# Substitutions in an antibody against a NUDIX protein

The starting design was an antibody Fv set against the strands and loops of a NUDIX domain-containing protein from Actinomycetes. All structures, gains, losses and ties below were computed, not measured.

Target: MRWPVSVKGVLFDDVGEVLLGLNDRDEWELIGGRLEHGEQPEEALVREFREESGLDVVPSGLVTAYCFDPVPGRTVLIVAYRCLLIGGRLRGSDEHSNVRFHPLPLPSSLALPHGYRHAIELCS

Starting design: VH: QVQLVQSGAEVKKPGASVKVSCKAFGYIPSDSTSHWVRQAPGQGLEWVGWISMHKDKTNYAQKFQGRVTMTRDTSISTAYMELSRLRSDDTAVYYCARTLKGAPPFEIWGQGTMVTVSS VL: DIQMTQSPSSVSASVGDRVTIACRASESITKNLNWYQQRPGKAPQLLIYAASELHSGVPSRFSGSGSGTDFTLTINSLQPEDFATYYCQQLMRGRSTFGGGTKLEIK

Co-folded model of the target and the binder:
Amino acid sequence: MRWPVSVKGVLFDDVGEVLLGLNDRDEWELIGGRLEHGEQPEEALVREFREESGLDVVPSGLVTAYCFDPVPGRTVLIVAYRCLLIGGRLRGSDEHSNVRFHPLPLPSSLALPHGYRHAIELCS
Amino acid sequence: QVQLVQSGAEVKKPGASVKVSCKAFGYIPSDSTSHWVRQAPGQGLEWVGWISMHKDKTNYAQKFQGRVTMTRDTSISTAYMELSRLRSDDTAVYYCARTLKGAPPFEIWGQGTMVTVSS
Amino acid sequence: DIQMTQSPSSVSASVGDRVTIACRASESITKNLNWYQQRPGKAPQLLIYAASELHSGVPSRFSGSGSGTDFTLTINSLQPEDFATYYCQQLMRGRSTFGGGTKLEIK
């Protein structure tokens, strides 16, 4: 049994807002994506941030890991890291039509899965 | 290159207010944050707060809550800091610093504005 | 707010020396630690951000290390232009505090 691994990053800006991307299901998510063969989780994080947001980051600590079923019966292991901005220029991607910093506290009505909310809370 | 130019030195009496300006030259900051930092003579750096250059949002250090007001005029790329009910221990050089989203924090600093509060 | 403690408050050294400056946070700031150099009468200048990332144009004799609560700035082979005051800074949750500074003086 093999579970896909998705690596996600919690990035705050200088004013304490958190970076989220809006996916094609109109749900907000942490920036990140699938771990590729031969990649360490921190390498995947750096690659995904560059690809999805245009930003360069450095991982700054493991936050949490948990299993999530985005589709019934299909389990994904989420591995979430803290990260810090070191460069780049914020832009959207093909996967996320809208990538932006969100002020805290996040509205309860924001379409954001609980696991990502929890990861953000652990970094606060 | 980007430069921040601050208003000139000020001499004030206790109880007065002072308003310091910080104008950006060489770029159009749509999503930048303007931070303010002060330094009393012979002392260290002290963060005062920030104002967003594109949102109606500020955050002040607790010490200055109720006495500091930060404003902006985006049409001239200028941030302002006003400190009221001045005391002699507010004598300091006041610096502005800018952060663009996606850039190193506090990368760009103004030259500083000396504010002297004396009776 | 998170308190930043810098040590020593001053240090005397000679050109060519290796100097280390310590900074401690009252709680974990992960790698949210910046270092600044300030010459007398001048604005501070960013040296290092994210604990260890050298800002553009900063000589490689400067380095930063640490994570969590304990951080170090190191200057290898001190040069005459390095005699200045050095500050650490945390930037967490949209708020900032500076360390008290370390004055580096010529011996």

Antibody residues carry H: (heavy) or L: (light), numbered sequentially along each chain; target residues have no prefix. H:His35, H:Thr99 and L:Leu91 surrounded Asp14, while H:Thr33 and H:Trp50 covered Val15. Salt bridges joined H:Lys55 and H:Lys57 to Glu17, and H:Lys101 to Asp13. The light chain lay across Ser60, Arg82, Leu84 and Ile86.

## H:Glycine 102 to alanine

Given alanine here, the antibody was predicted to bind about as well as its parent, the best design so far. Glycine had grazed Leu85 and its surroundings; alanine added only faint contacts with Arg89 and Leu90, while L:Arg93 stopped packing against Ser124. Glycine stayed.

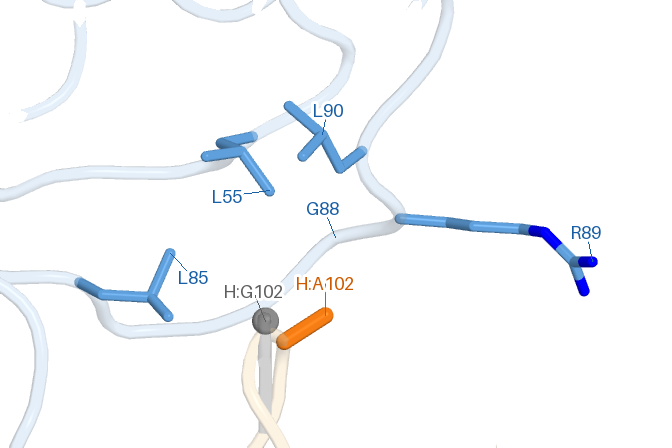
H:Glycine 102 to alanine near Leu85, Arg89 and Leu90, with the old residue gray, the new orange and the target blue. In every panel, a dashed line is a polar contact in that particular model; a bond that most other predictions lack is treated as absent in the text.

## L:Glycine 94 to lysine

Lysine left the predicted hold far looser than the parent's. Glycine had skimmed Asp14, Val15 and Gly16, and the mutant could not be placed reliably. Perhaps a long side chain did not fit, or the loop needed glycine's flexibility.

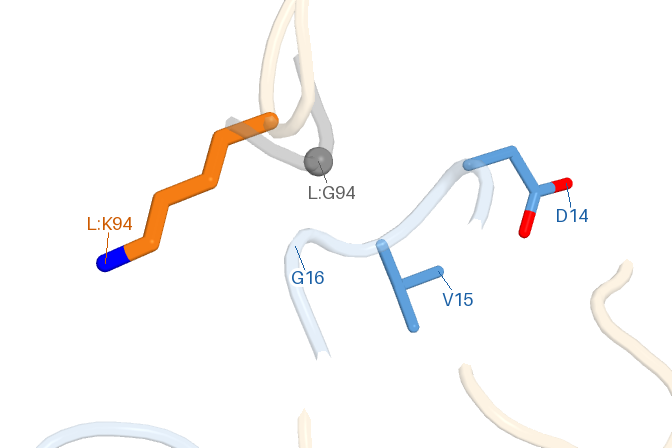
L:Glycine 94 to lysine near Asp14, Val15 and Gly16.

## H:Lysine 101 to tyrosine, L:glycine 94 to arginine

Set against the parent, this mutant was a far weaker predicted binder. No dependable complex emerged. Tyrosine removed the charge that paired with Asp13, but another long side chain replacing L:Gly94 might alone have explained the loss.

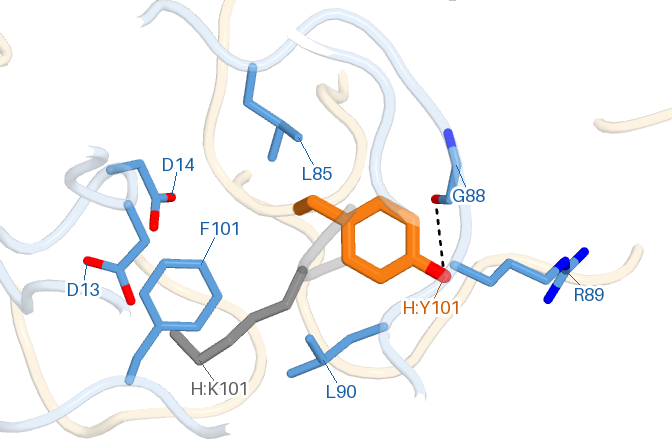
H:Lysine 101 to tyrosine near Asp13, Arg89 and Phe101.

## L:Threonine 30 to tyrosine, L:lysine 31 to leucine

The antibody carrying both substitutions outperformed the parent in modelled binding. Tyrosine kept threonine's packing against Arg82, added a hydrogen bond to it and reached Ser60. Leucine kept lysine's Ser60 contact and gained the nonpolar Val58. Either could have helped, and both were carried forward.

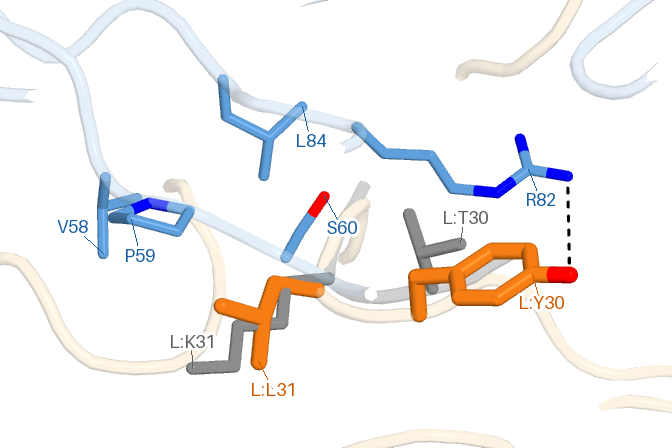
L:Threonine 30 to tyrosine and L:lysine 31 to leucine near Val58, Ser60 and Arg82.

## H:Histidine 35 to tyrosine, L:tyrosine 49 to methionine

This mutant was expected to bind less avidly than the new parent. H:Tyr35 preserved the hydrogen bond to Asp14, but H:Thr33 lost its contacts there. Methionine still touched Ile86 but lost tyrosine's bond to its backbone. Either disturbance may have mattered.

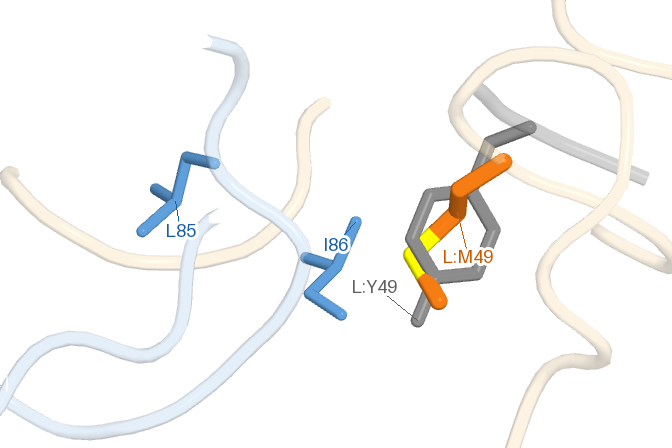
L:Tyrosine 49 to methionine near Leu85 and Ile86.

## H:Lysine 101 to glycine

With glycine here, the antibody was predicted to bind worse. The parent's lysine rested against Phe101, whereas glycine only brushed Arg89. H:His35 also lost its bond to Asp14, and new packing of H:Ala103 against Leu85 and Ile86 apparently did not compensate.

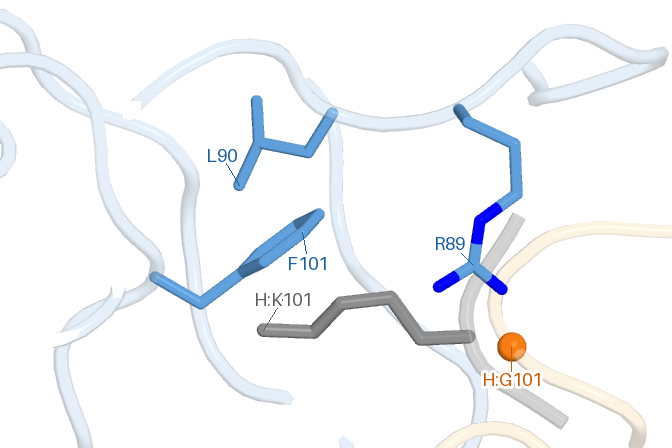
H:Lysine 101 to glycine near Arg89 and Phe101.

## L:Tyrosine 30 to glutamine, L:glutamate 53 to lysine

These substitutions left the computed hold far looser. Glutamine touched Arg82 but gave up tyrosine's hydrogen bond and Ser60 contact. L:Lys53 still met Ile86, with the charge reversed. The costs could not be separated.

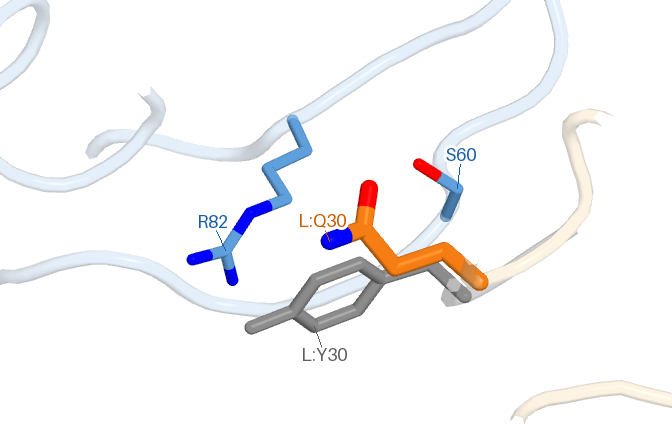
L:Tyrosine 30 to glutamine near Ser60 and Arg82.

## H:Lysine 55 to leucine, L:tyrosine 30 to leucine

Compared with the parent, this mutant was a far weaker predicted binder. H:Leu55 gave up a salt bridge to Glu17, although H:Lys101 formed one instead. L:Leu30, like glutamine, kept only the Arg82 packing, suggesting that tyrosine's ring and hydroxyl mattered.

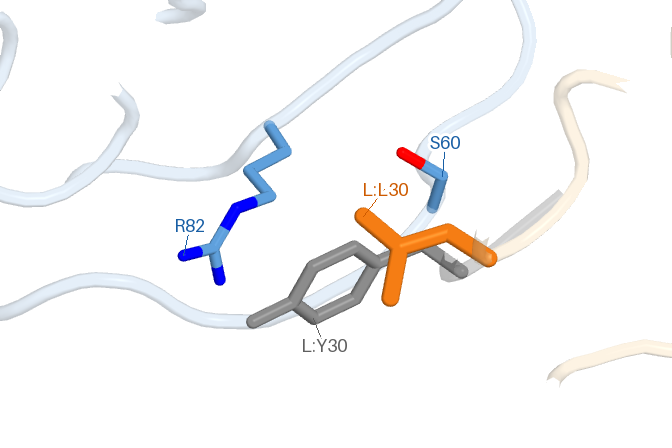
L:Tyrosine 30 to leucine near Ser60 and Arg82.

## L:Glutamate 53 to tyrosine, L:histidine 55 to glutamine

Carrying this pair, the antibody surpassed the parent in predicted binding and replaced it. Tyrosine lay against Ile86 as glutamate had, and an aromatic ring plausibly suited that nonpolar neighbour better. Neither L:His55 nor L:Gln55 made lasting target contact, though an indirect contribution remained possible.

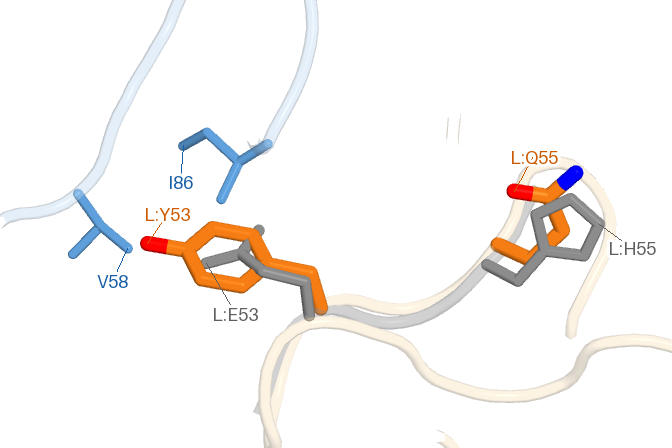
L:Glutamate 53 to tyrosine and L:histidine 55 to glutamine, with Val58 and Ile86.

## H:Threonine 99 to histidine, L:tyrosine 53 to isoleucine

This mutant was expected to bind far less avidly than the parent. Histidine added a hydrogen bond to threonine's Asp14 packing, and isoleucine still met Ile86, but L:Asn32 lost contact with Leu84. These changes did not readily explain so large a drop.

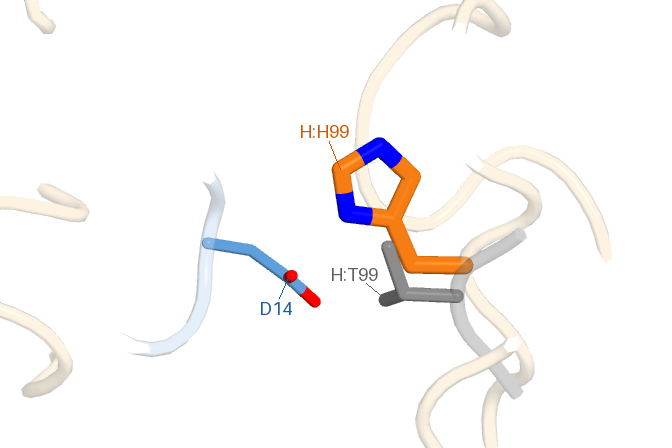
H:Threonine 99 to histidine near Asp14.

## H:Lysine 101 to serine

Given serine here, the antibody was predicted to bind worse. In this parent, lysine paired with Asp13 and leaned on Phe101; serine merely grazed Gly88. Like glycine, it probably lacked the reach.

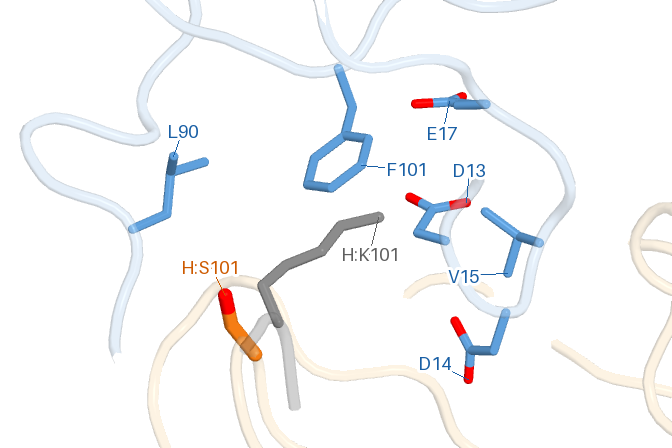
H:Lysine 101 to serine near Asp13 and Phe101.

## H:Histidine 35 to phenylalanine, H:lysine 101 to threonine

This pair left the modelled hold far looser. Threonine kept the Phe101 contact without the Asp13 salt bridge. Phenylalanine could not replace histidine's hydrogen bond to Asp14, and H:Thr99 lost its packing there. Depriving both aspartates of partners was probably costly.

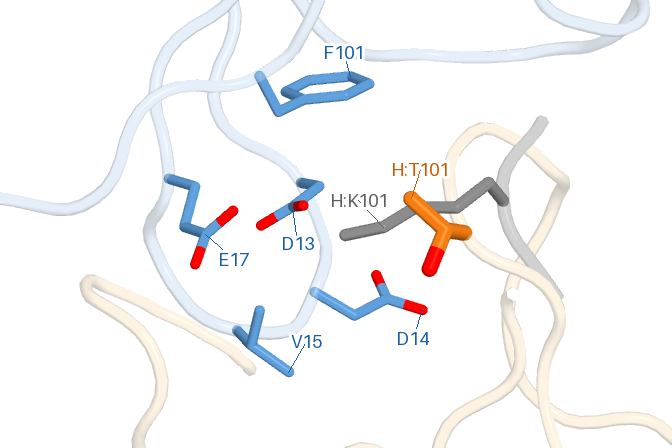
H:Lysine 101 to threonine near Asp13, Asp14 and Phe101.

## H:Proline 105 to arginine

Set against the parent, this mutant was a stronger predicted binder, and was carried forward. Proline had made no consistent contact; arginine hydrogen-bonded to the Ile86 backbone, while L:Tyr49 lost its bond there. Asp14 lost its bond to H:His35 but gained a backbone bond with H:Gly102 and packing from H:Pro104. Removing proline may have let the loop settle better, despite bringing H:Lys101 near the similarly charged Arg89.

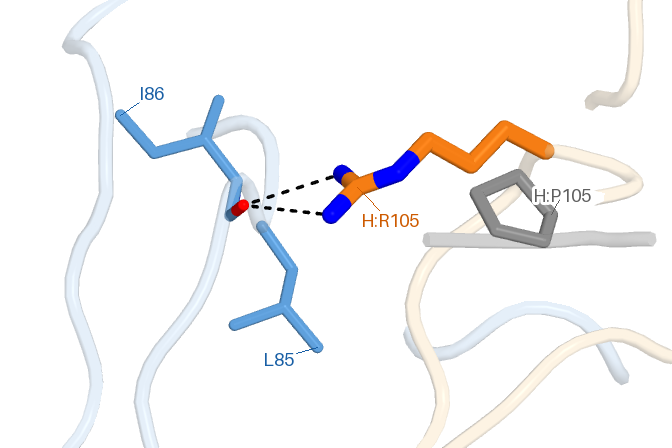
H:Proline 105 to arginine near Leu85 and Ile86.

## H:Lysine 55 to alanine, L:arginine 93 to serine

The antibody bearing both roughly matched the parent in computed binding, and neither was kept. Alanine lost the Glu17 salt bridge, while serine traded a faint Ser124 contact for one with Gly16. Perhaps H:Lys57 was partner enough for Glu17.

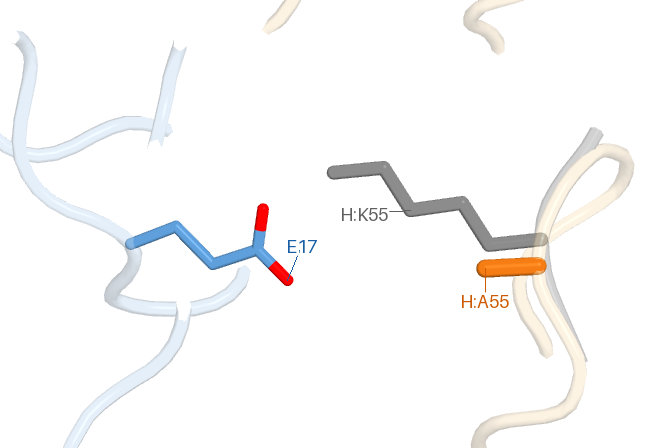
H:Lysine 55 to alanine near Glu17.

## H:Proline 104 to tyrosine

This mutant was expected to bind far less avidly than the parent. Tyrosine kept proline's contacts with Asp14 and Leu84 and added hydrogen bonds to the Phe12 and Asp13 backbones. The contacts did not explain the loss; proline's compact, rigid ring may have shaped the loop.

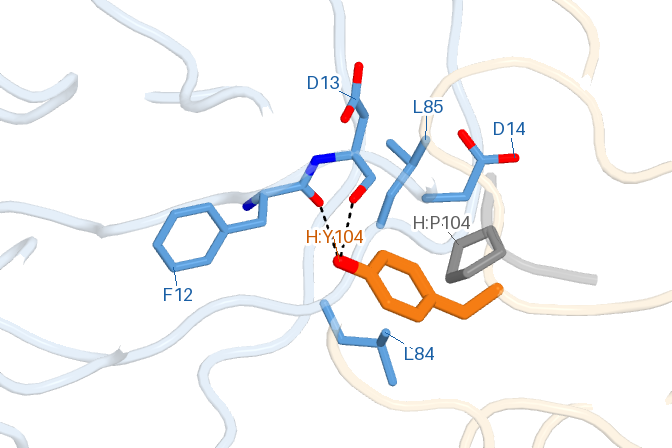
H:Proline 104 to tyrosine near Phe12, Asp13, Asp14 and Leu84.

## The final design and the target's preferences

The best design was predicted to bind far better than the start. It combined L:threonine 30 to tyrosine, L:lysine 31 to leucine, L:glutamate 53 to tyrosine, L:histidine 55 to glutamine and H:proline 105 to arginine.

Final design: VH: QVQLVQSGAEVKKPGASVKVSCKAFGYIPSDSTSHWVRQAPGQGLEWVGWISMHKDKTNYAQKFQGRVTMTRDTSISTAYMELSRLRSDDTAVYYCARTLKGAPRFEIWGQGTMVTVSS VL: DIQMTQSPSSVSASVGDRVTIACRASESIYLNLNWYQQRPGKAPQLLIYAASYLQSGVPSRFSGSGSGTDFTLTINSLQPEDFATYYCQQLMRGRSTFGGGTKLEIK

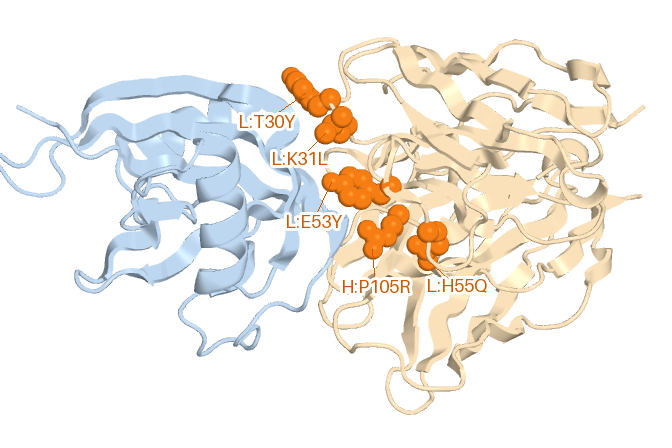
The final complex, with the target pale blue, the antibody pale orange and the substituted side chains as orange spheres.

Along the target's strands, the predictions favored aromatic and nonpolar cover with selected hydrogen bonds: L:Tyr30 on Arg82, L:Leu31 on Val58 and Ser60, L:Tyr49 and L:Tyr53 on Ile86, and H:Arg105 at that residue's backbone. The light-chain preferences among these rested on paired substitutions.

In the final model, Asp14 took hydrogen bonds from H:Thr33, H:Thr99 and the H:Gly102 backbone, Val15 met H:Trp50, and Glu17 paired with two lysines, of which H:Lys55 seemed dispensable.

The predictions argued against shortening H:Lys101, putting long, positive side chains in place of L:Gly94, or exchanging H:Pro104 for a bulky tyrosine, even though it offered more contacts.